# Antibody Fv variants against phage T3 gene 5.5 protein

The target was gene 5.5 protein from Enterobacteria phage T3.

Target sequence: MAITKKFKVSFDVTLKLDSETEELMREKILDLAHRAGAGEEITPMDRELLVQALTRGPDGAAAFAVRQGIRNAVKEMFEETSDKSLLKLSPATVREVF

Starting Fv, numbered sequentially along each chain: VH: QVQLVQSGAEVKKPGASVKVSCKASGITWNLDISHWVRQAPGQGLEWMGRIRPLFIVSKYAPRLQDRVTMTRDTSTSTVYMELSSLRSEDTAVYYCARTTKFTLEYWGQGTTVTVSS VL: DVVMTQSPLSLPVTLGQPASISCKSSQSLDNDDGMYLQNWFQQRPGQSPRRLIYEAIGTDSGVPDRFSGSGSGTDFTLKISRVEAEDVGVYYCMQTVQAPNTFGQGTRLEIK

Modelled complex:
């Protein structure tokens, strides 16, 4: 007999970005803008980072990068289930809270 | 400017352990991924594993899983790789690499570990 | 394990001419986000490896624009539009879609 149950898990994460991290982000955004403007291919994730920087400024870009980092970390934490026919995880939804 | 500085060369006997450090200067991140890669003399690159400090998530190459441990010290921006039960085939240059959440990647200078009887 | 196969293993090139390195994987390298988790590395003589290309097509900061990555699925290519003397070294492809992460055998680029 098989039983299937679905659960939603939520928790808060507080991350602090220091000034060195903000400068690395700025350098990356400038490099992406230069390469895209020169017609070079950039990855879809890098394109979204650039869009966030252009539409929401540096704070928006930082928030996007943090959300993606958390999403990837959660995925890796559960990726090692012994049998994926028994446990499935949807992509994490990460949103900024105020 | 970001630099990864690894601990110095080591000479070990079979059966011993080695612990290599990798310190980042110029950044402190919880979202970084640190990788360890080794290269035996005249050979290609072999991935050993990674550690992500957020949630303290580690993944090791299955062939090394029983002998390798990766740890971190966030107060010093340092990651460590410890390899136990050393064999002569573990003689290699050991590299750390760090990938930031902005997809930037930095490599250490390498640490030579020689295992000889 | 995902096997990464490079060709050629040795690549003599005349200065100023293009170069191309192929990498084939034993299975698709796409992830859940529609990206290919394939990287290219350069190792100059006596130096640490340096990543050139991430996610098949993304170029790392500071990498000259003569380097480009392309490909999808199981077939990936690193191109150098005009080889310079500083490009001498061994080039590795790598997959990060699953553990253990694996490298190709390496391609030695030399100036002939």
């Amino acid at each position: 007999m098989a039983i299937t149950k679905k659960f939603k898990v939520s928790f808060d994460v507080t991350l602090k970005l220091d000034s060195e991290t903000e400068e690395l982000m700025r350098e990356k955004i400038l490099d992406l803008a230069h390469r895209a403007g020169a017609g070079e291919e950039i990855t879809p994730m890098d394109r979204e980072l650039l869009v966030q920087a252009l539409t929401r400024g540096p704070d928006g870009a930082a928030a996007f990068a943090v959300r993606q980092g958390i999403r990837n970390a959660v995925k890796e934490m559960f990726e090692e289930t012994s049998d994926k026919s028994l446990l499935k995880l949807s992509p994490a939804t990460v949103r900024e809270v105020f | 400017q970001v630099q990864l500085v690894q601990s110095g060369a080591e000479v070990k006997k079979p059966g011993a352990s080695v612990k290599v450090s990798c310190k980042a200067s110029g950044i402190t991140w919880n979202l970084d991924i640190s990788h360890w890669v080794r290269q035996a003399p005249g050979q290609g690159l072999e991935w050993m594993g990674r550690i992500r400090p957020l949630f303290i998530v580690s993944k090791y190459a299955p062939r090394l899983q029983d002998r390798v441990t990766m740890t971190r010290d966030t107060s010093t921006s340092t990651v460590y790789m410890e390899l136990s039960s050393l064999r002569s085939e573990d003689t290699a240059v050991y590299y750390c690499a760090r990938t930031t959440k902005f997809t930037l990647e930095y490599w250490g200078q390498g640490t030579t570990v020689t295992v000889s009887s | 394990d995902v096997v990464m196969t490079q060709s050629p293993l040795s690549l003599p090139v005349t200065l100023g001419q293009p170069a191309s390195i192929s990498c084939k994987s034993s299975q698709s390298l796409d992830n859940d986000d529609g990206m290919y988790l394939q990287n290219w590395f350069q190792q100059r003589p006596g130096q640490s490896p340096r990543r050139l290309i991430y996610e098949a097509i993304g170029t790392d900061s500071g990498v000259p624009d003569r380097f480009s990555g392309s490909g999808s699925g199981t077939d990936f290519t690193l191109k150098i539009s005009r080889v310079e003397a500083e490009d001498v070294g061994v080039y590795y492809c790598m997959q990060t879609v699953q553990a253990p992460n694996t490298f190709g055998q390496g391609t030695r680029l030399e100036i002939k």

All structures and binding effects were computed, not measured.

## CDR-H1, CDR-H2 and the light-chain flank

Round 1 combined heavy-chain Leu31Phe (CDR-H1) and Lys59Arg (CDR-H2), and predicted affinity was essentially unchanged. Phe31 kept target Leu15 but traded Val66 and Gly69 for Ile70, while Arg59 preserved the salt bridge to target Glu80. The starting design remained the template, the running best on which variants were built.

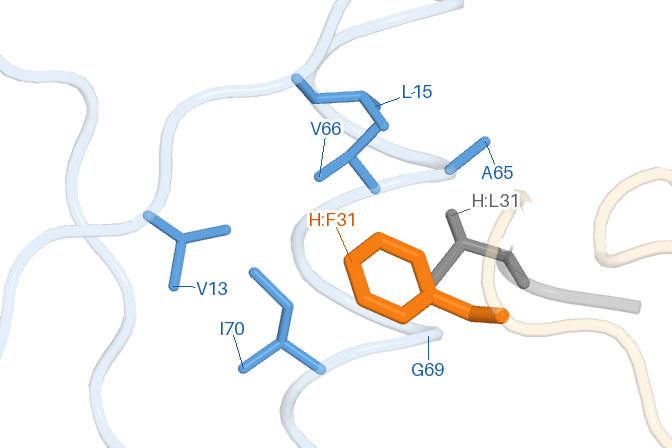
Heavy-chain Leu31Phe near target Leu15, Val66 and Ile70, with the old side chain gray, the new one orange and target residues blue. Dashes in these pictures mark polar contacts in a single prediction; the description keeps to bonds found in a majority of the models.

In round 2, heavy-chain Ile27Val (CDR-H1) with light-chain Asp60Trp (CDR-L2) ranked level with the template, which was retained. Val27 left target Leu24 for Asp18 and Glu20, and Trp60 lost a backbone hydrogen bond to target Arg35.

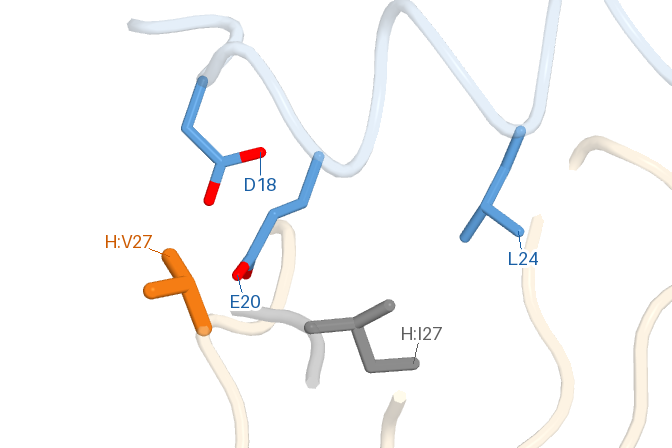
Heavy-chain Ile27Val near target Asp18, Glu20 and Leu24.

Heavy-chain Trp29Ser (CDR-H1) and Arg52Phe (CDR-H2) ranked far worse in round 3. Trp29 had made no stable contact, whereas Arg52 had rested on target Ala73 and paired with Glu76. The variant could not be placed reliably, leaving the cause unresolved.

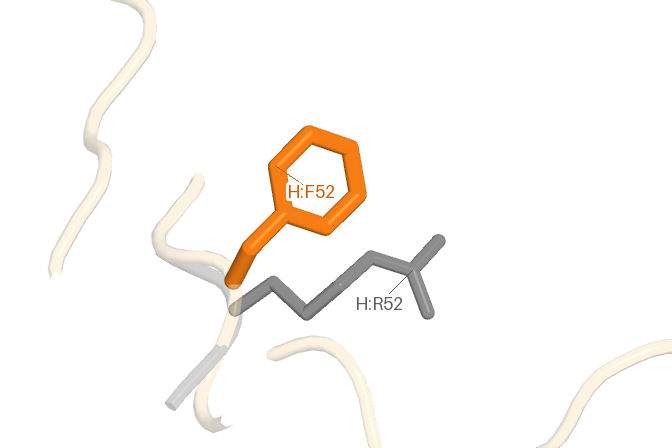
Heavy-chain Arg52Phe, with the template overlaid on the variant's pose.

Round 4 paired heavy-chain Arg52Met with light-chain Ser61Arg (CDR-L2), and predicted affinity decreased sharply. Methionine removed the charge facing target Glu76, and arginine replaced a serine that had grazed target Lys28 and Asp31. The pose was too uncertain to implicate either swap.

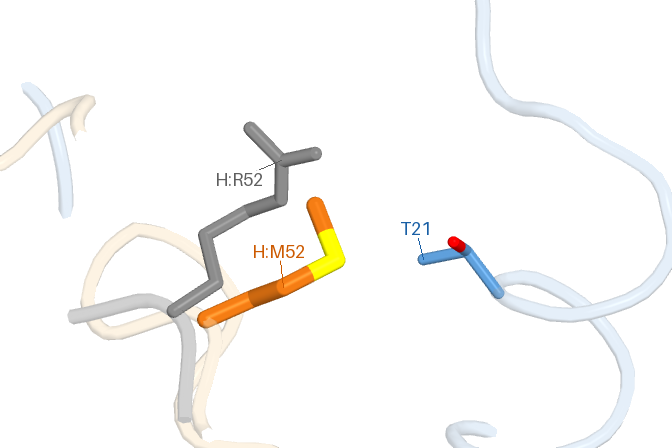
Heavy-chain Arg52Met near target Thr21, with the template overlaid on the variant's pose.

With heavy-chain Val57Tyr (CDR-H2) and light-chain Glu55Ser (CDR-L2) in round 5, predicted affinity increased, and both swaps entered the template. Valine had touched only target Met77, while tyrosine also reached Glu80 and Thr81. This broader coverage may have outweighed the hydrogen bond to target Thr43 that Ser55 gave up, although the swaps were not separated.

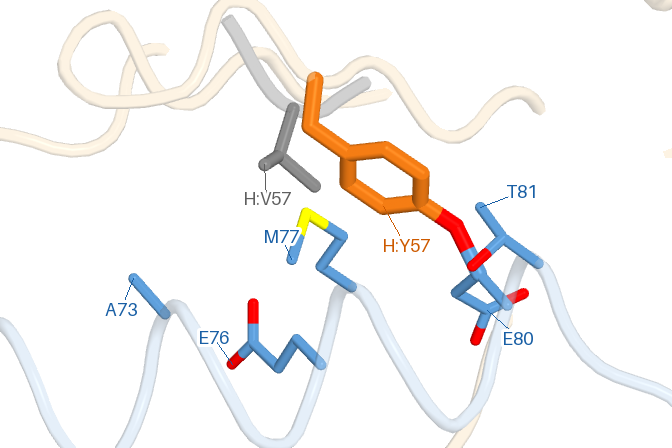
Heavy-chain Val57Tyr near target Met77, Glu80 and Thr81.

The round 6 variant, heavy-chain Arg52His with light-chain Ile57Arg (CDR-L2), was far inferior by the score. Mostly neutral histidine replaced a salt-bridge partner of target Glu76, and a charged side chain replaced the isoleucine on target Thr43. No dependable pose emerged to explain the loss.

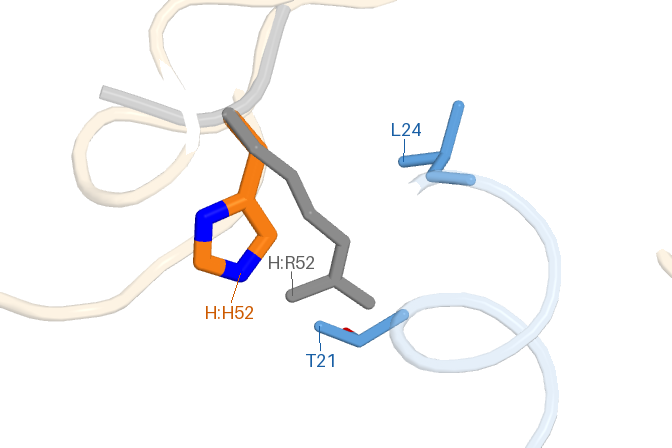
Heavy-chain Arg52His near target Thr21 and Leu24, with the template overlaid on the variant's pose.

## The heavy-chain loops along the target helices

Round 7 introduced heavy-chain Phe102Met (CDR-H3) and light-chain Asp60Glu, which ranked about the same and were not kept. Met102 retained target Met25 and Lys28 and exchanged Thr21 and Ala65 for Leu49, suggesting that a flexible hydrophobic chain could replace the ring. Glu60 lost the backbone hydrogen bond to target Arg35.

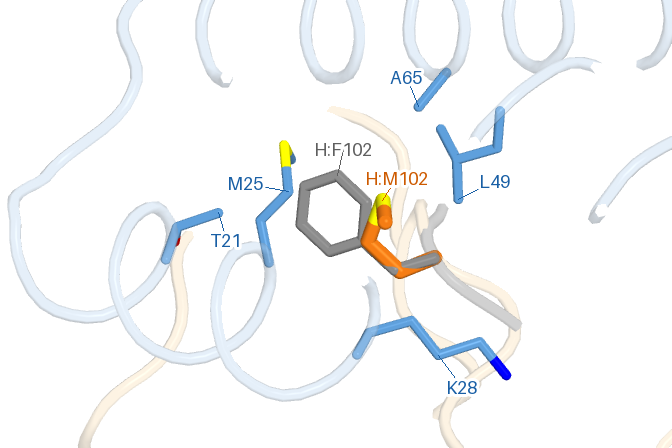
Heavy-chain Phe102Met near target Met25, Lys28 and Leu49.

In round 8, heavy-chain Thr28Ser (CDR-H1), Arg52Pro and Tyr57Val left predicted affinity similar and the template unchanged. Ser28 hydrogen-bonded to target Asp18, where threonine had packed, and Val57 lost most of tyrosine's contacts. Pro52 lay against target Glu76 without a salt bridge, so that bridge appeared dispensable in this combination.

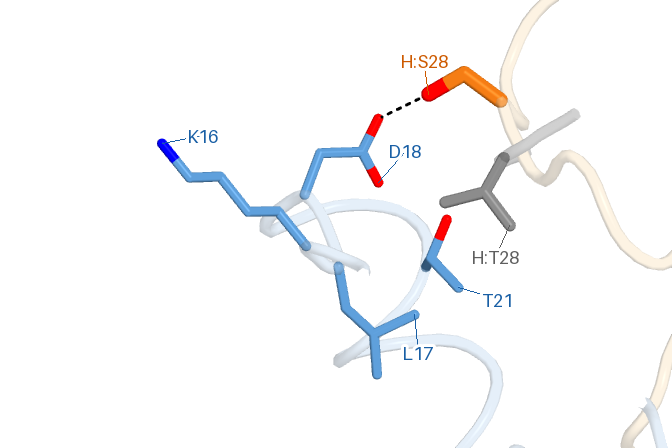
Heavy-chain Thr28Ser near target Leu17, Asp18 and Thr21.

Heavy-chain Arg50His (CDR-H2) and Tyr57Phe ranked alongside the template in round 9 and were set aside. A hydrogen bond from His50 replaced the salt bridge to target Glu76. Phe57 kept target Met77 but shifted from Glu80 and Thr81 to Glu76, suggesting that the tyrosine hydroxyl was not essential.

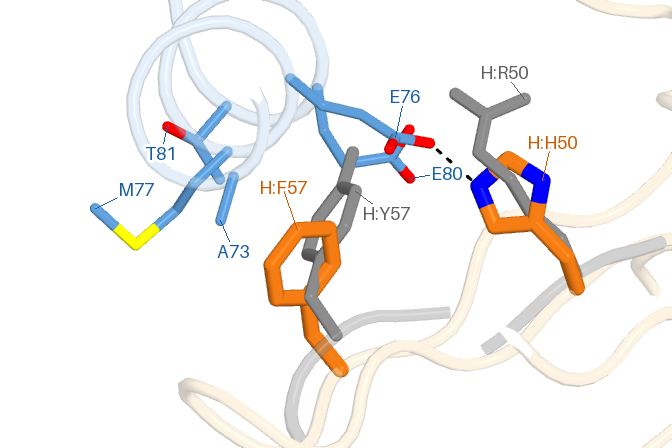
Heavy-chain Tyr57Phe and Arg50His near target Glu76, Met77 and Glu80.

Round 10 joined heavy-chain Ile27Gly and Leu31Asn with light-chain Thr59Glu (CDR-L2); the ranking hardly moved, and the template stood. Gly27 and Asn31 exchanged hydrophobic packing for backbone hydrogen bonds with target Glu20 and Lys16, respectively. Glu59 gained a salt bridge to target Arg35, possibly offset by repulsion from target Glu40.

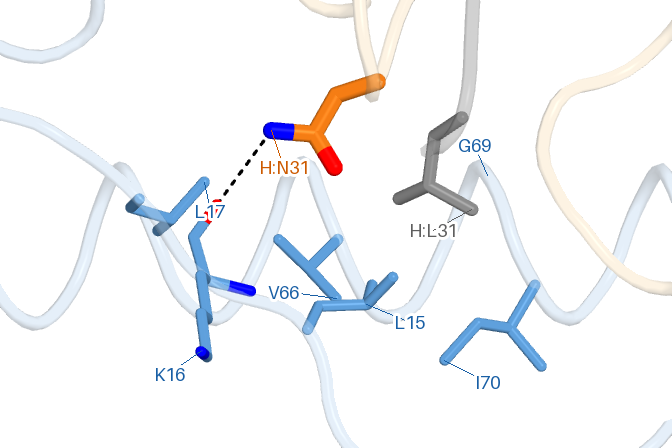
Heavy-chain Leu31Asn near target Leu15, Lys16 and Val66.

## The charged patches and CDR-H1

Heavy-chain Lys59Leu and light-chain Asp33Trp (CDR-L1) gave lower predicted affinity in round 11. Leu59 still touched target Glu80 but offered no complementary charge. Trp33 lay on target Lys75, abandoning the contact with Met45 and the salt bridge to Arg71. Either loss of charge could have contributed.

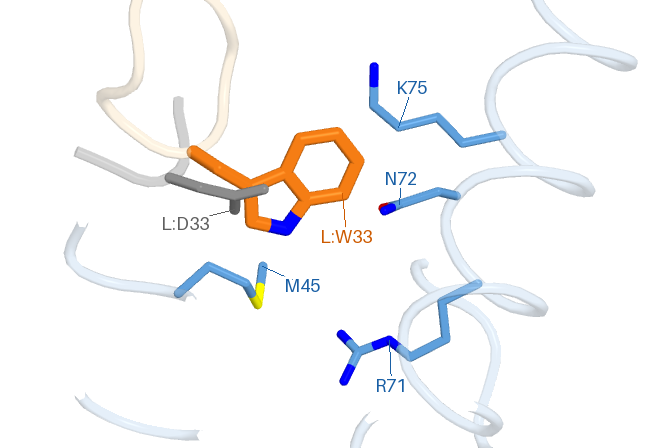
Light-chain Asp33Trp near target Met45, Arg71 and Lys75.

In round 12, heavy-chain Ile27Ser, Thr28Val and Lys59Arg ranked slightly higher and were carried forward. Ser27 traded packing on target Leu24 for hydrogen bonds with Asp18 and Glu20, while Val28 lost its contact with Asp18. Arg59 formed a salt bridge to target Glu80 that this template's lysine lacked. The polar gains may together explain the small advantage.

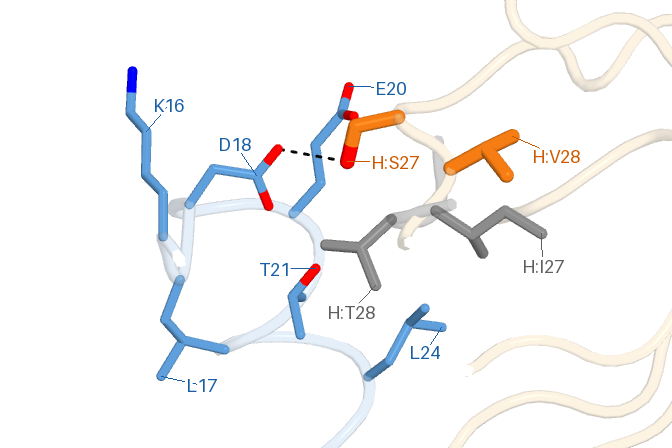
Heavy-chain Ile27Ser and Thr28Val near target Asp18, Glu20 and Leu24.

Round 13 combined heavy-chain Arg52Tyr with light-chain Tyr54Lys (framework) and Thr59Glu, and predicted affinity was far lower. Arg52 had paired with target Glu76, Tyr54 had hydrogen-bonded to target Lys28 and Asp46, and Thr59 had touched target Arg35. Without a trustworthy pose, the loss could not be apportioned.

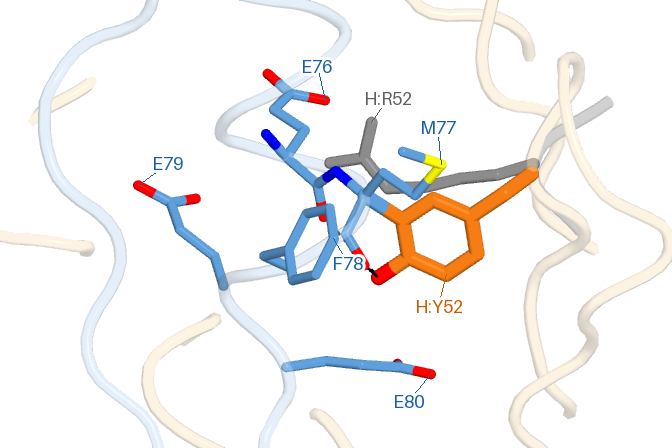
Heavy-chain Arg52Tyr near target Glu76, Met77 and Glu80, with the template overlaid on the variant's pose.

Heavy-chain Ser27Tyr and Thr103Asn (CDR-H3) with light-chain Ser55Glu were comparable by the score in round 14 and were not adopted. Tyr27 exchanged serine's hydrogen bonds for packing on target Leu24. Asn103 lost the hydrogen bond to target Lys28, while Glu55 restored one to target Thr43, perhaps compensating.

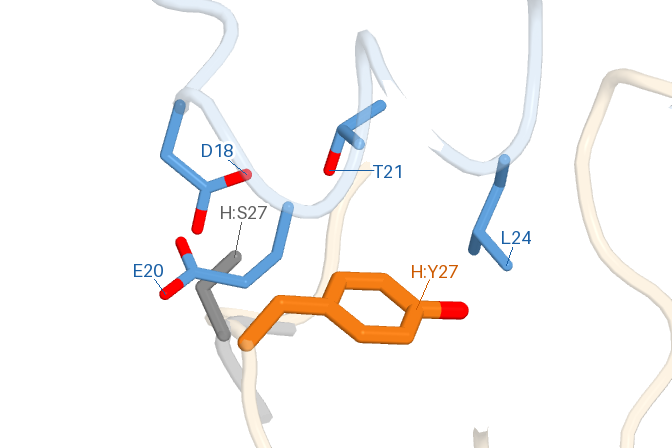
Heavy-chain Ser27Tyr near target Asp18, Glu20 and Leu24.

The round 15 variant, carrying heavy-chain Ser27Tyr, Trp29Asn and Tyr57Val, ranked lower. Tyr27 again reached target Leu24, Asn29 traded packing on target Val66 for a hydrogen bond to Thr21, and Val57 retained only target Met77. Heavy-chain Arg50 and Arg59 also lost salt bridges to target Glu80. Since Tyr27 and Val57 had been tolerated in other combinations, Asn29 was a plausible contributor.

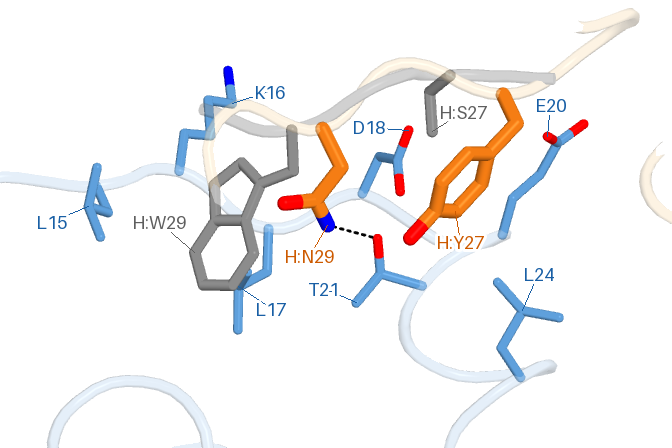
Heavy-chain Ser27Tyr and Trp29Asn near target Glu20, Thr21 and Leu24.

With heavy-chain Trp29Asn and Thr103Asn plus light-chain Ile57Thr in round 16, predicted affinity decreased. Asn29 lost target Val66, Asn103 lost its hydrogen bond to target Lys28, and Thr57 moved from target Thr43 to Glu41. The result was again consistent with a role for tryptophan's hydrophobic bulk, without isolating it.

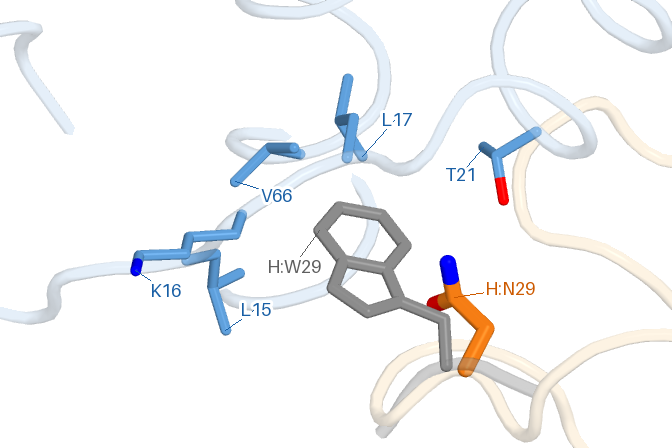
Heavy-chain Trp29Asn near target Leu17, Thr21 and Val66.

## CDR-H3 and the CDR-H2 surface

Round 17 introduced heavy-chain Ser27Ile and Lys101Phe (CDR-H3); the variant was superior by the score and became the template. Lys101 had touched only target Thr21, whereas Phe101 also reached Ala65 and Val66, a nonpolar patch that plausibly suited a ring better than a charge. Ile27 packed against target Asp18 in place of serine's hydrogen bonds, and its contribution could not be separated.

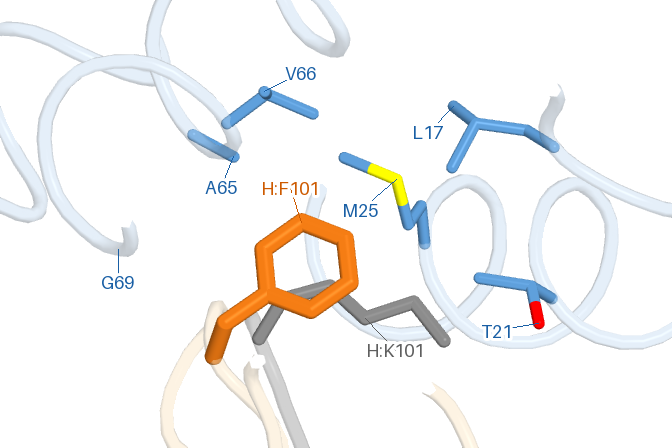
Heavy-chain Lys101Phe near target Thr21, Ala65 and Val66.

Heavy-chain Ser58His (CDR-H2) and Phe102Met left predicted affinity about the same in round 18 and were not retained. Ser58 had only brushed target Glu80, and histidine made no lasting contact. Met102 lost target Thr21 but kept Leu24 and Met25 and added a backbone hydrogen bond with Lys28.

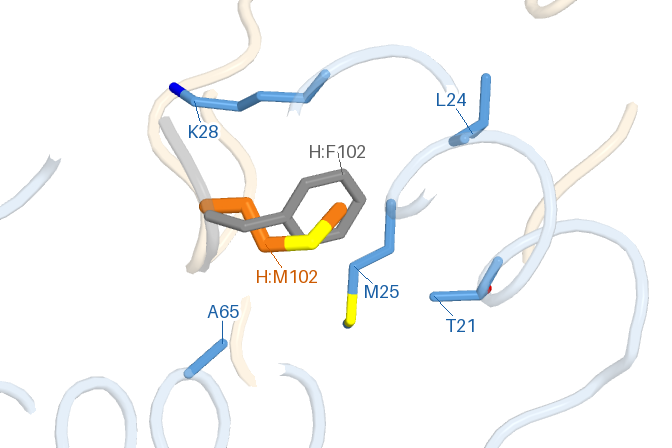
Heavy-chain Phe102Met near target Leu24, Met25 and Lys28.

In round 19, heavy-chain Val28Thr and Tyr57Ile with light-chain Asp32Glu (CDR-L1) ranked slightly better and were adopted. Unlike valine, Thr28 engaged target Leu17 and Thr21, hydrogen-bonding to the latter. Ile57 lost target Glu80 and a hydrogen bond to Glu76, but stayed against Glu76 and Met77 and added Ala73. Glu32 preserved the salt bridge to target Lys75. The new contacts may have narrowly outweighed those lost.

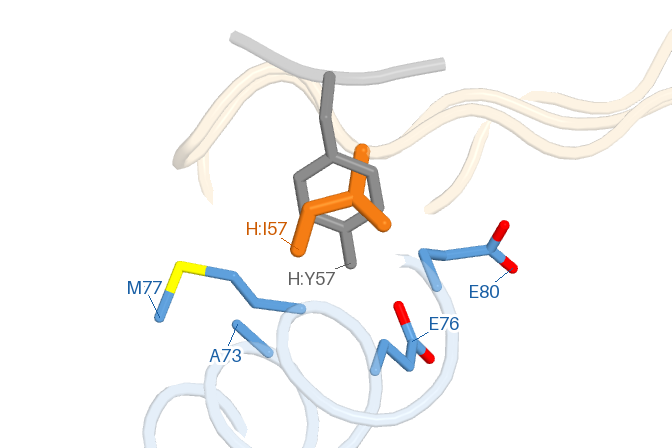
Heavy-chain Tyr57Ile near target Ala73, Glu76 and Met77.

## The whole interface

The round 19 variant was the best overall and ranked far higher than the start, with a moderately confident predicted interface. Its net swaps were heavy-chain Val57Ile, Lys59Arg and Lys101Phe and light-chain Asp32Glu and Glu55Ser.

Final Fv: VH: QVQLVQSGAEVKKPGASVKVSCKASGITWNLDISHWVRQAPGQGLEWMGRIRPLFIISRYAPRLQDRVTMTRDTSTSTVYMELSSLRSEDTAVYYCARTTFFTLEYWGQGTTVTVSS VL: DVVMTQSPLSLPVTLGQPASISCKSSQSLDNEDGMYLQNWFQQRPGQSPRRLIYSAIGTDSGVPDRFSGSGSGTDFTLKISRVEAEDVGVYYCMQTVQAPNTFGQGTRLEIK

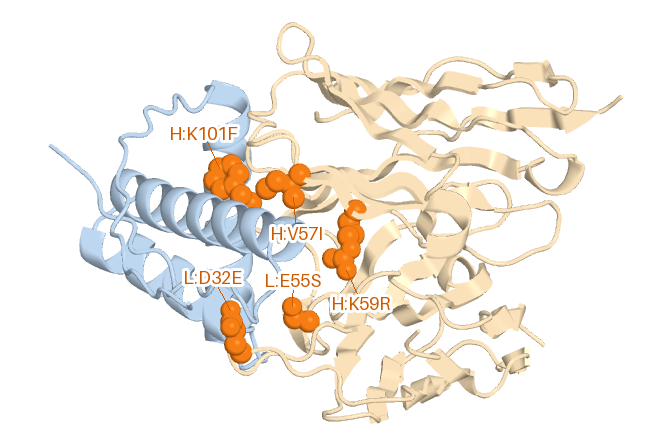
The final complex, with the target pale blue, the binder pale orange and side chains that differ from the start as orange spheres.

The predictions favored hydrophobic coverage of the target helices. On the heavy chain, this meant Phe101 and either phenylalanine or methionine at 102 around target Met25, Leu31 on target Leu15 and Val66, and Phe55 plus isoleucine or an aromatic residue at 57 over target Met77. Heavy-chain positions 27 and 31 accepted varied chemistry.

Around this core, the predictions favored complementary polar groups: heavy-chain Arg52 and Arg59 facing target Glu76 and Glu80, heavy-chain Thr28 at target Thr21, an acidic light-chain residue 32 facing target Lys75, and light-chain Tyr54 between target Lys28 and Asp46.

They disfavored variants with a small polar residue replacing heavy-chain Trp29, or with charge removed from both heavy-chain 59 and light-chain 33. Every variant with phenylalanine, methionine, histidine or tyrosine at heavy-chain 52 ranked far worse, although proline was tolerated once. Because all swaps were tested in combination, these positional preferences remained inferences.